The target was the RNA polymerase subunit sigma-70 from Odoribacteraceae, possibly a single domain of it.

Target sequence: MKIEEFKNKILPLRDKLFRLALRIMRSTEDAEDVVQEVMLKMWDIREDWERIGNKEAYCCRMVRNISLGKIGLKEYGNETLDEHWELRLEEERPDERIEKDDNLRWLHELIGRLPEKQRTVIQLRDIEGMSYREIAACMAVSEEQVKVNLFRARKEIREMFLKIDGYGLRKN

Starting nanobody (both chains are numbered sequentially): QVQLQESGGGLVQPGGSLRLSCAASGDVSSIWTMGWYRQSPGKQRELVATITFTGTTNHVYSVKGRFTISRENAKNAWYLQMNSLKPEDTGVYYCHALNLWDENSWGQGTQVTVSS

A model of the two together, with the target as the first chain:
Amino acid sequence: MKIEEFKNKILPLRDKLFRLALRIMRSTEDAEDVVQEVMLKMWDIREDWERIGNKEAYCCRMVRNISLGKIGLKEYGNETLDEHWELRLEEERPDERIEKDDNLRWLHELIGRLPEKQRTVIQLRDIEGMSYREIAACMAVSEEQVKVNLFRARKEIREMFLKIDGYGLRKN
Amino acid sequence: QVQLQESGGGLVQPGGSLRLSCAASGDVSSIWTMGWYRQSPGKQRELVATITFTGTTNHVYSVKGRFTISRENAKNAWYLQMNSLKPEDTGVYYCHALNLWDENSWGQGTQVTVSS
Repeated sequence: MKIEEFKNKILPLRDKLFRLALRIMRSTEDAEDVVQEVMLKMWDIREDWERIGNKEAYCCRMVRNISLGKIGLKEYGNETLDEHWELRLEEERPDERIEKDDNLRWLHELIGRLPEKQRTVIQLRDIEGMSYREIAACMAVSEEQVKVNLFRARKEIREMFLKIDGYGLRKN
Repeated sequence: QVQLQESGGGLVQPGGSLRLSCAASGDVSSIWTMGWYRQSPGKQRELVATITFTGTTNHVYSVKGRFTISRENAKNAWYLQMNSLKPEDTGVYYCHALNLWDENSWGQGTQVTVSS
């Protein structure tokens, strides 16, 4: 019963949770670790699943909290986190496909330049299709704050993209 | 406010092609995502395809490989090329835009009829 519910309701979230963790952590290896922690925790609390109204939002909140905690520890113990953000997995692209003139690659790069709240809200709304209520629960903010952060994220991405488009690197 | 106007609908035989056009006016700089929806008789309006301001496209499975959304920024226009049309593609097609505030704008619709 619990193992079947886990397989049918929790495991299918893995890819969504990984994409969110990657958006926050900017590291494939770290994002995998975060998702693994969330999956283990969800199994550990399986007797309390009936008390969780929206398991998807709950899992996303855990992903975000664990990810932000790990970033905080890195910054405290290693003030070179900003230097590592430019370190790419140049030879490894396990869940990423990048081609020349790939509009998806540009979108992901521009999202990566946003503050964390803006990155998270645009990931959850525009990529994952979550409702404002679910996003608000994930981020522990009001739905109004979700709307404002979404607008700010979209506006910033549009402004950055117009600079690139004016550079002439895109096909219509 | 964004105003949208569709054109290019009509009657076509099965296997035929049509190209729908949408022209946008007003606050076009606020557009985030552009798209096409359709409504078949007796059914709810459903998504067909989207294209973002960055040019990223998405098509629903039922039209993938047959329909192609595209845009022309200089004209504030986007298009739906519909190939290999089937009777089940019959319906009213609506141009759609989503702005930065997640607000919808809709065209008035253009009829597409696929019949022998």

All structures and binding outcomes described here are computational predictions, and none was measured experimentally.

The first variant combined I31F in CDR1, F53Y in CDR2 and N99D in CDR3. In the starting nanobody, I31 grazed target R158, F53 lay against target I157, R158 and F161, and N99 made a backbone hydrogen bond with target R154. The variant was predicted to bind more weakly. F31 remained marginal, Y53 traded I157 for target L162, and D99 lost the hydrogen bond. That loss may have contributed, although no mutation could be singled out.

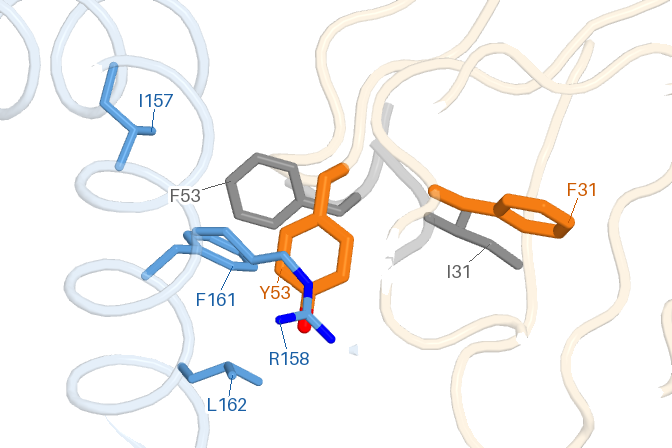
F53Y and I31F near target I157, R158, F161 and L162, with old side chains in gray, new ones in orange and target residues in blue. Dashes in these pictures mark polar contacts in a single prediction; the text counts only contacts that most of the models share.

D102G removed a CDR3 carboxylate that formed salt bridges with target R125 and R154 and a hydrogen bond with target Y132. Computed binding went down sharply, and no reliable complex was obtained. Glycine offers nothing to pair with the arginines, so the charged side chain was probably an anchor.

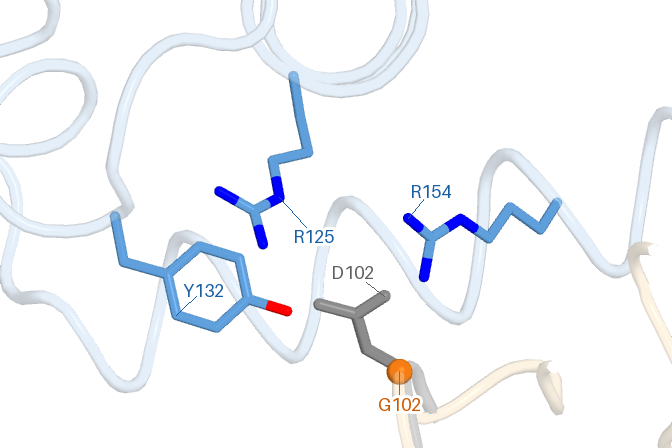
D102G beside target R125, Y132 and R154.

D102G was next combined with S29I in CDR1 and T56D in CDR2. Binder S29 had a backbone hydrogen bond with target R158, while T56 only brushed target N103. Predicted affinity was much lower, and the binding mode was uncertain. Since D102G had done this alone, little could be learned about the other mutations.

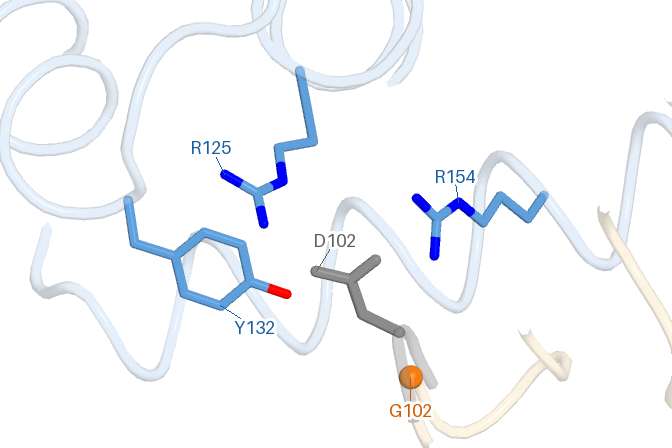
D102G with target R125, Y132 and R154, superimposed on the parent's pose.

W32I replaced a CDR1 tryptophan that rested against target I122, D126, R154 and I157 and hydrogen-bonded to D126. The mutation was predicted to be strongly deleterious, leaving no well-defined pose. Isoleucine keeps the hydrophobicity but has neither the broad ring nor the indole NH, and either could have been needed.

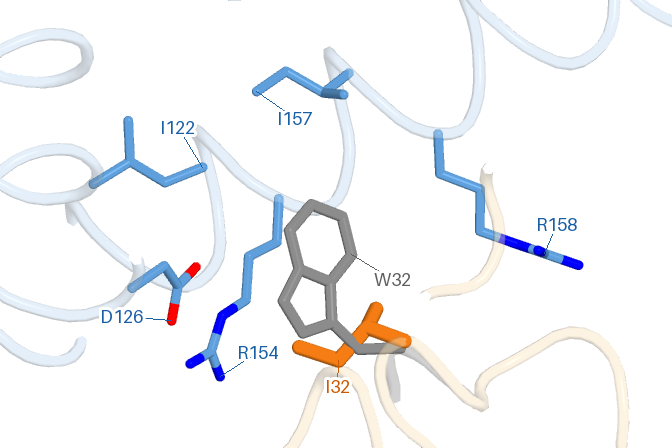
W32I among target I122, D126, R154, I157 and R158, overlaid on the parent's pose.

I31T put a smaller, polar side chain at a position that made only slight contact with target R158. This variant was expected to be a far weaker binder and could not be placed with confidence. The contacts did not explain so large an effect, though I31 may have helped shape the loop that presents binder W32.

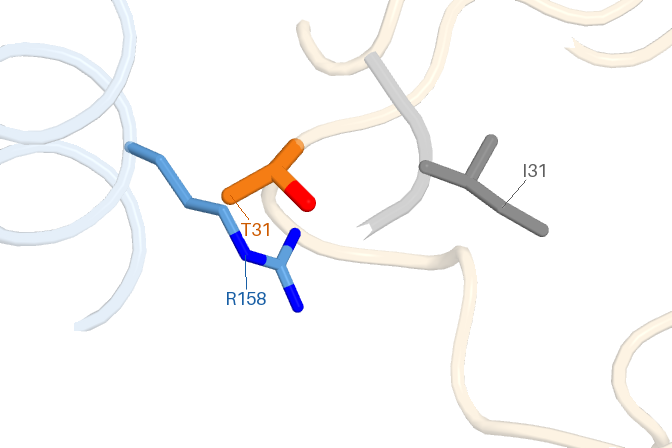
I31T near target R158, superimposed on the parent's pose.

F53Y was then tested alone, adding a hydroxyl to the ring that met target I157, R158 and F161. It was predicted to be neutral, and the parent was kept. Y53 hydrogen-bonded to R158 and reached L162 in place of I157. Binder G55 gained a backbone hydrogen bond with target N103, while binder N99 lost its own with R154. Gains and losses may have cancelled, and the first variant's decline now seemed more likely to involve I31F or N99D.

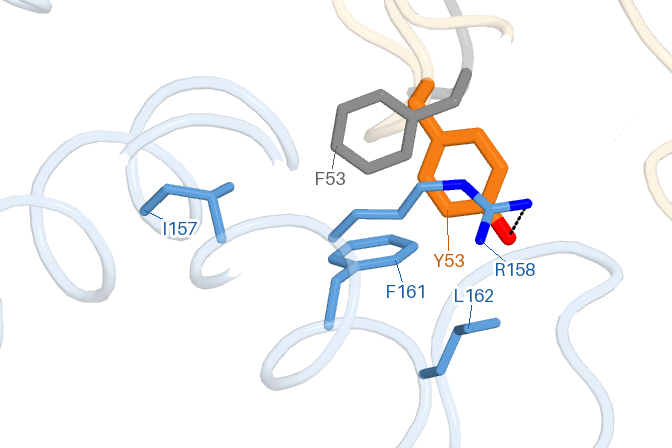
F53Y against target I157, R158, F161 and L162.

S29T added a methyl group to the CDR1 residue whose backbone bonded to target R158. Computed binding was essentially unchanged, so S29 stayed. Threonine made the same hydrogen bond, as might be expected of a main-chain contact.

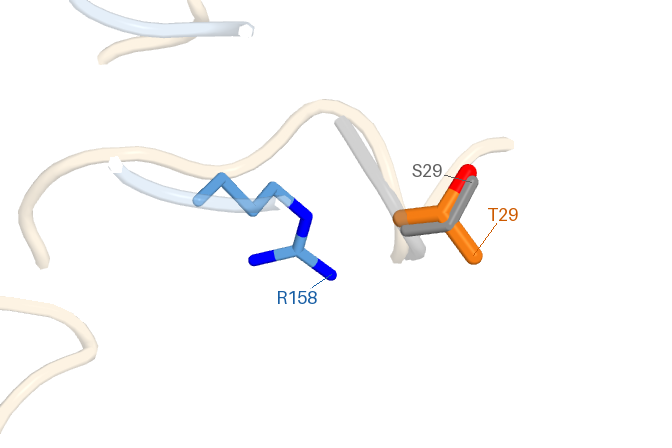
S29T beside target R158.

T56V exchanged a hydroxyl for a methyl group on the CDR2 residue that lightly touched target N103. The variant was predicted to bind much more tightly and became the parent. V56 nestled against N103, L104 and L107 of a target helix. Binder G55 also gained a backbone hydrogen bond with N103, and binder F53 shifted from target I157 to L162. Valine has nearly the shape of threonine, so the gain probably came from presenting a nonpolar surface to the leucines.

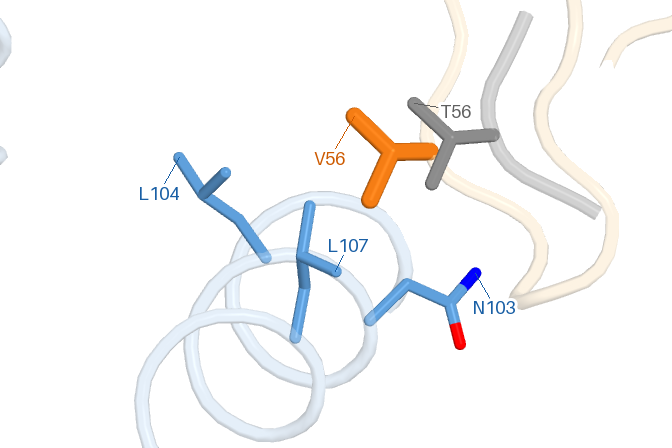
T56V against target N103, L104 and L107.

On this parent, V56A, L100I and D102S were introduced together. Binder V56 covered the leucine patch, and D102 engaged target R125, Y132 and R154. L100, in CDR3, lay along target F151, R154 and K155, with a backbone hydrogen bond to R154. Predicted affinity was far lower, with no dependable pose. Losing the carboxylate could have sufficed, although the shorter residue at 56 and the altered branching at 100 may have added to the cost.

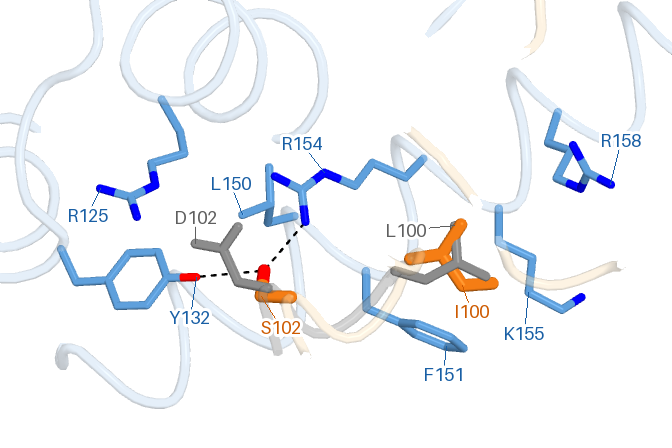
L100I and D102S near target R125, Y132, L150, F151, R154, K155 and R158.

W101I altered the CDR3 tryptophan that leaned on target K147 and F151. Computed binding fell steeply, and the model no longer settled on an interface. A large aromatic ring can cover both a phenylalanine and the aliphatic stem of a lysine, which isoleucine was probably too small to do.

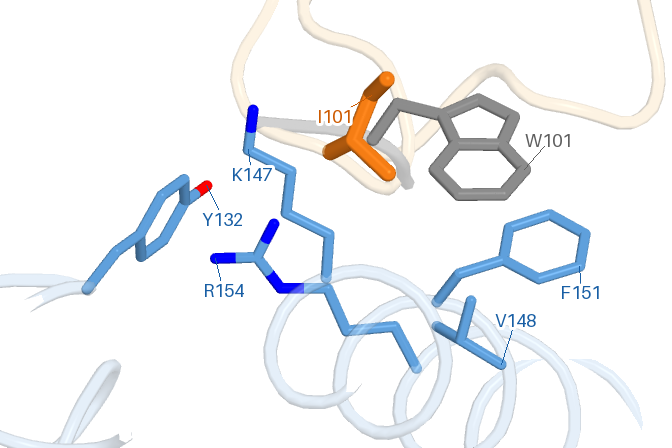
W101I near target Y132, K147, V148, F151 and R154.

L100F enlarged the binder residue lying along target F151, R154 and K155. The mutation was predicted to be deleterious. F100 nevertheless kept those contacts and the backbone hydrogen bond, and it also reached target R158. The contacts therefore did not account for the decline; the flexible leucine may simply have fitted this helix face better than a rigid ring.

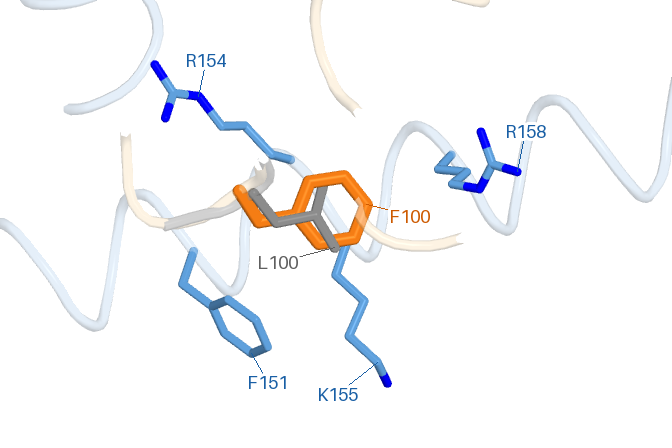
L100F against target F151, R154, K155 and R158.

Another variant carried W32Q, G55T and L100Q. Binder W32 and L100 supplied nonpolar packing around target R154, with W32 also bonded to target D126, and the G55 backbone bonded to target N103. It was expected to be a much weaker binder, and its placement was unreliable. Glutamines would provide less hydrophobic surface, and threonine might restrict the backbone at 55, but these effects could not be separated.

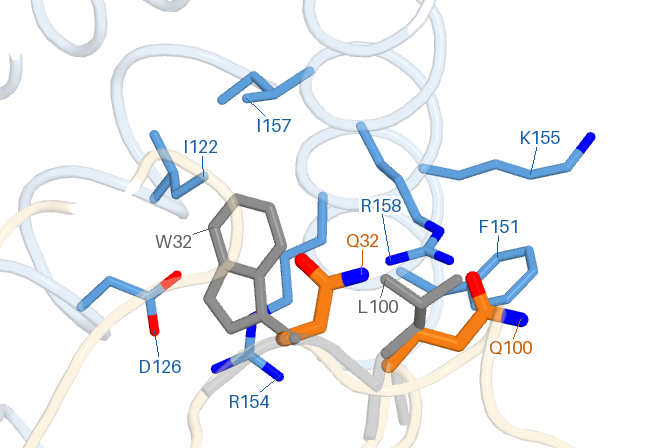
L100Q and W32Q with target I122, D126, F151, R154, K155, I157 and R158, overlaid on the parent's pose.

I31D, W32F and T57N were made together. In this parent, I31 had a backbone hydrogen bond with target R158, W32 sat on target I122, R154 and I157 while bonding to D126, and T57 in CDR2 grazed target K100. The variant was predicted to bind far more weakly and yielded no credible complex. Phenylalanine cannot donate the bond to D126, and a polar residue at 31 had already been costly alone, so either CDR1 mutation could have been responsible.

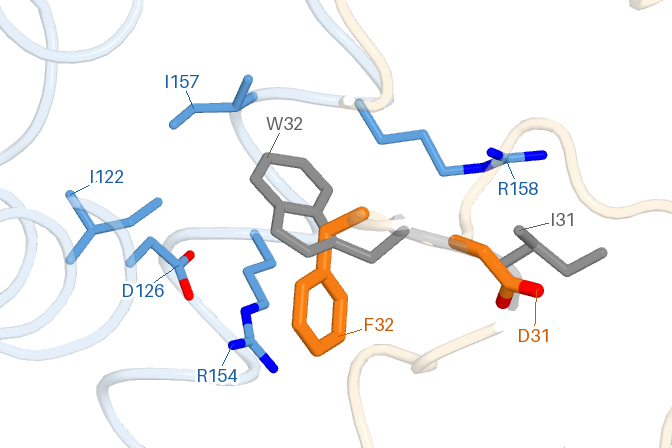
W32F and I31D with target I122, D126, R154, I157 and R158, superimposed on the parent's pose.

D102N converted the carboxylate that met target R125, Y132 and R154 into an amide of similar size. Predicted affinity dropped greatly, and the pose became indeterminate. Asparagine can still form hydrogen bonds but not salt bridges, which pointed to the negative charge as essential here.

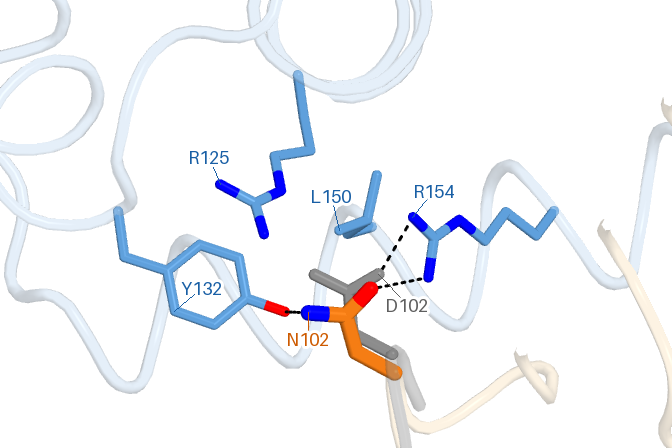
D102N near target R125, Y132, L150 and R154.

S29A was combined with T57K and N58K in CDR2. Binder S29 bonded through its backbone to target R158, T57 was at the fringe of target K100, and N58 had no consistent partner. Computed binding went up, and this variant became the parent. A29 retained the backbone bond, K57 lay against target E99, and K58 against target I98. Main-chain hydrogen bonds now joined binder K57, H59 and Y61 to target E99, R97 and D95, respectively. This alternating pattern suggested β-strand pairing as the source of the gain. The lysines may have suited this acidic stretch, but neither formed a salt bridge and none of the mutations was tested alone.

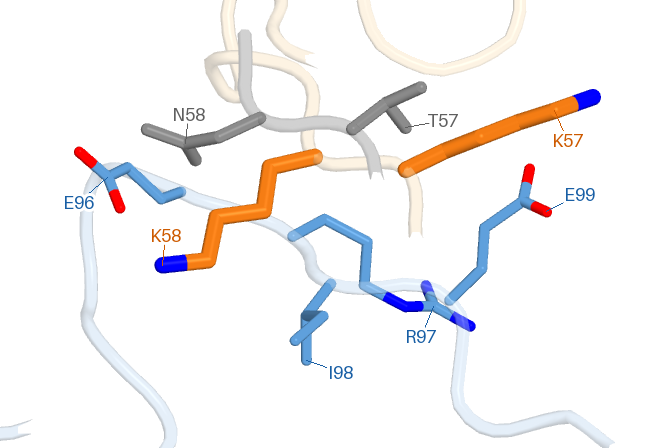
T57K and N58K alongside target E96, R97, I98 and E99.

I31Y, T54Y and D102E were applied to that parent. The I31 backbone bonded to target R158, and T54 in CDR2 touched target F161. D102 held its bonds to target R125, Y132 and R154, close to the like-charged target D126. The combination was predicted to be highly deleterious, and no trustworthy pose emerged. Glutamate kept the charge but may have reached too far, or the tyrosines may have crowded the interface.

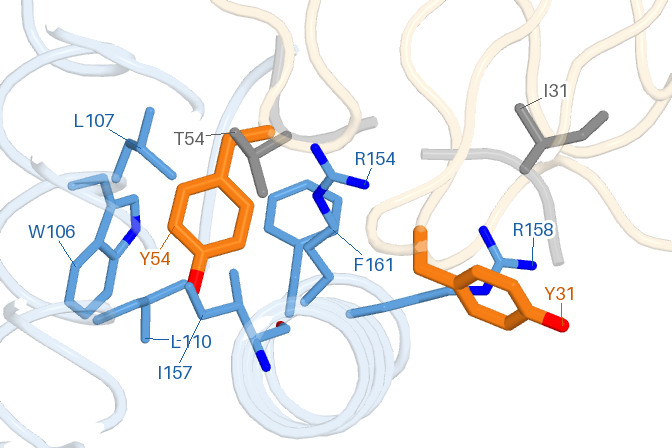
T54Y and I31Y near target W106, L107, L110, R154, I157, R158 and F161, overlaid on the parent's pose.

T54K, L100Y and D102S changed the binder residues that contacted, in turn, target F161, the F151, R154 and K155 patch, and the R125, Y132 and R154 cluster. Predicted affinity was much lower, without a well-supported complex. The result matched earlier losses of the D102 charge, and a ring at 100 had also been unfavorable, so the effect of T54K remained unknown.

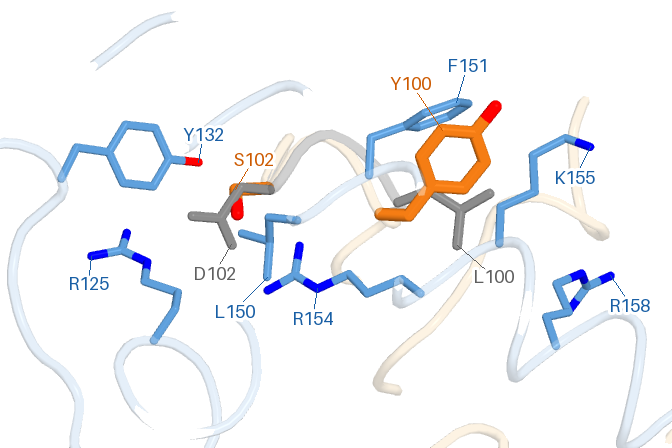
L100Y and D102S with target R125, Y132, L150, F151, R154, K155 and R158, superimposed on the parent's pose.

The best design carried S29A, T56V, T57K and N58K. It had a confidently modelled interface and was predicted to bind much more tightly than the starting nanobody.

Final sequence: QVQLQESGGGLVQPGGSLRLSCAASGDVASIWTMGWYRQSPGKQRELVATITFTGVKKHVYSVKGRFTISRENAKNAWYLQMNSLKPEDTGVYYCHALNLWDENSWGQGTQVTVSS

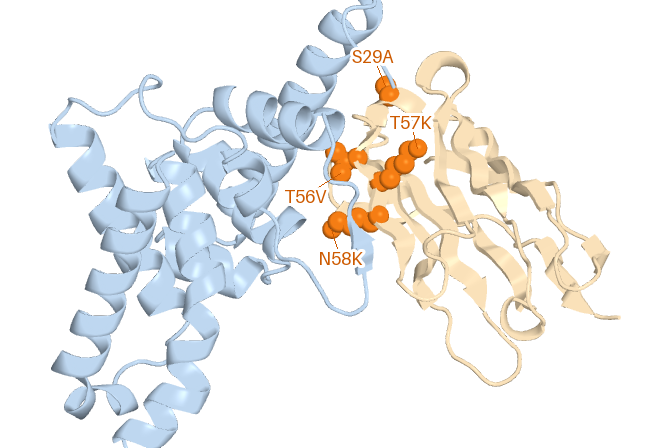
The final complex, with the target in pale blue, the binder in pale orange and side chains that differ from the start as orange spheres.

Overall, the predictions favored a binder built around target R154 and its neighbors. They called for aspartate at binder 102 to pair with target R125, R154 and Y132, tryptophan at 32 to cover target I122 and I157 and bond to D126, and tryptophan at 101 against target K147 and F151. Leucine was preferred at 100, as was isoleucine at 31 despite its sparse contacts. Position 53 accepted phenylalanine or tyrosine against target R158, F161 and L162, and position 29 tolerated small residues.

The predicted gains came from the edge of this core, with a nonpolar valine at binder 56 facing target L104 and L107 and, apparently, with residues 57 to 61 pairing along the target backbone from D95 to E99. The predictions argued against neutralizing binder D102, shrinking W32 or W101, making position 31 polar, or placing an aromatic ring at 100.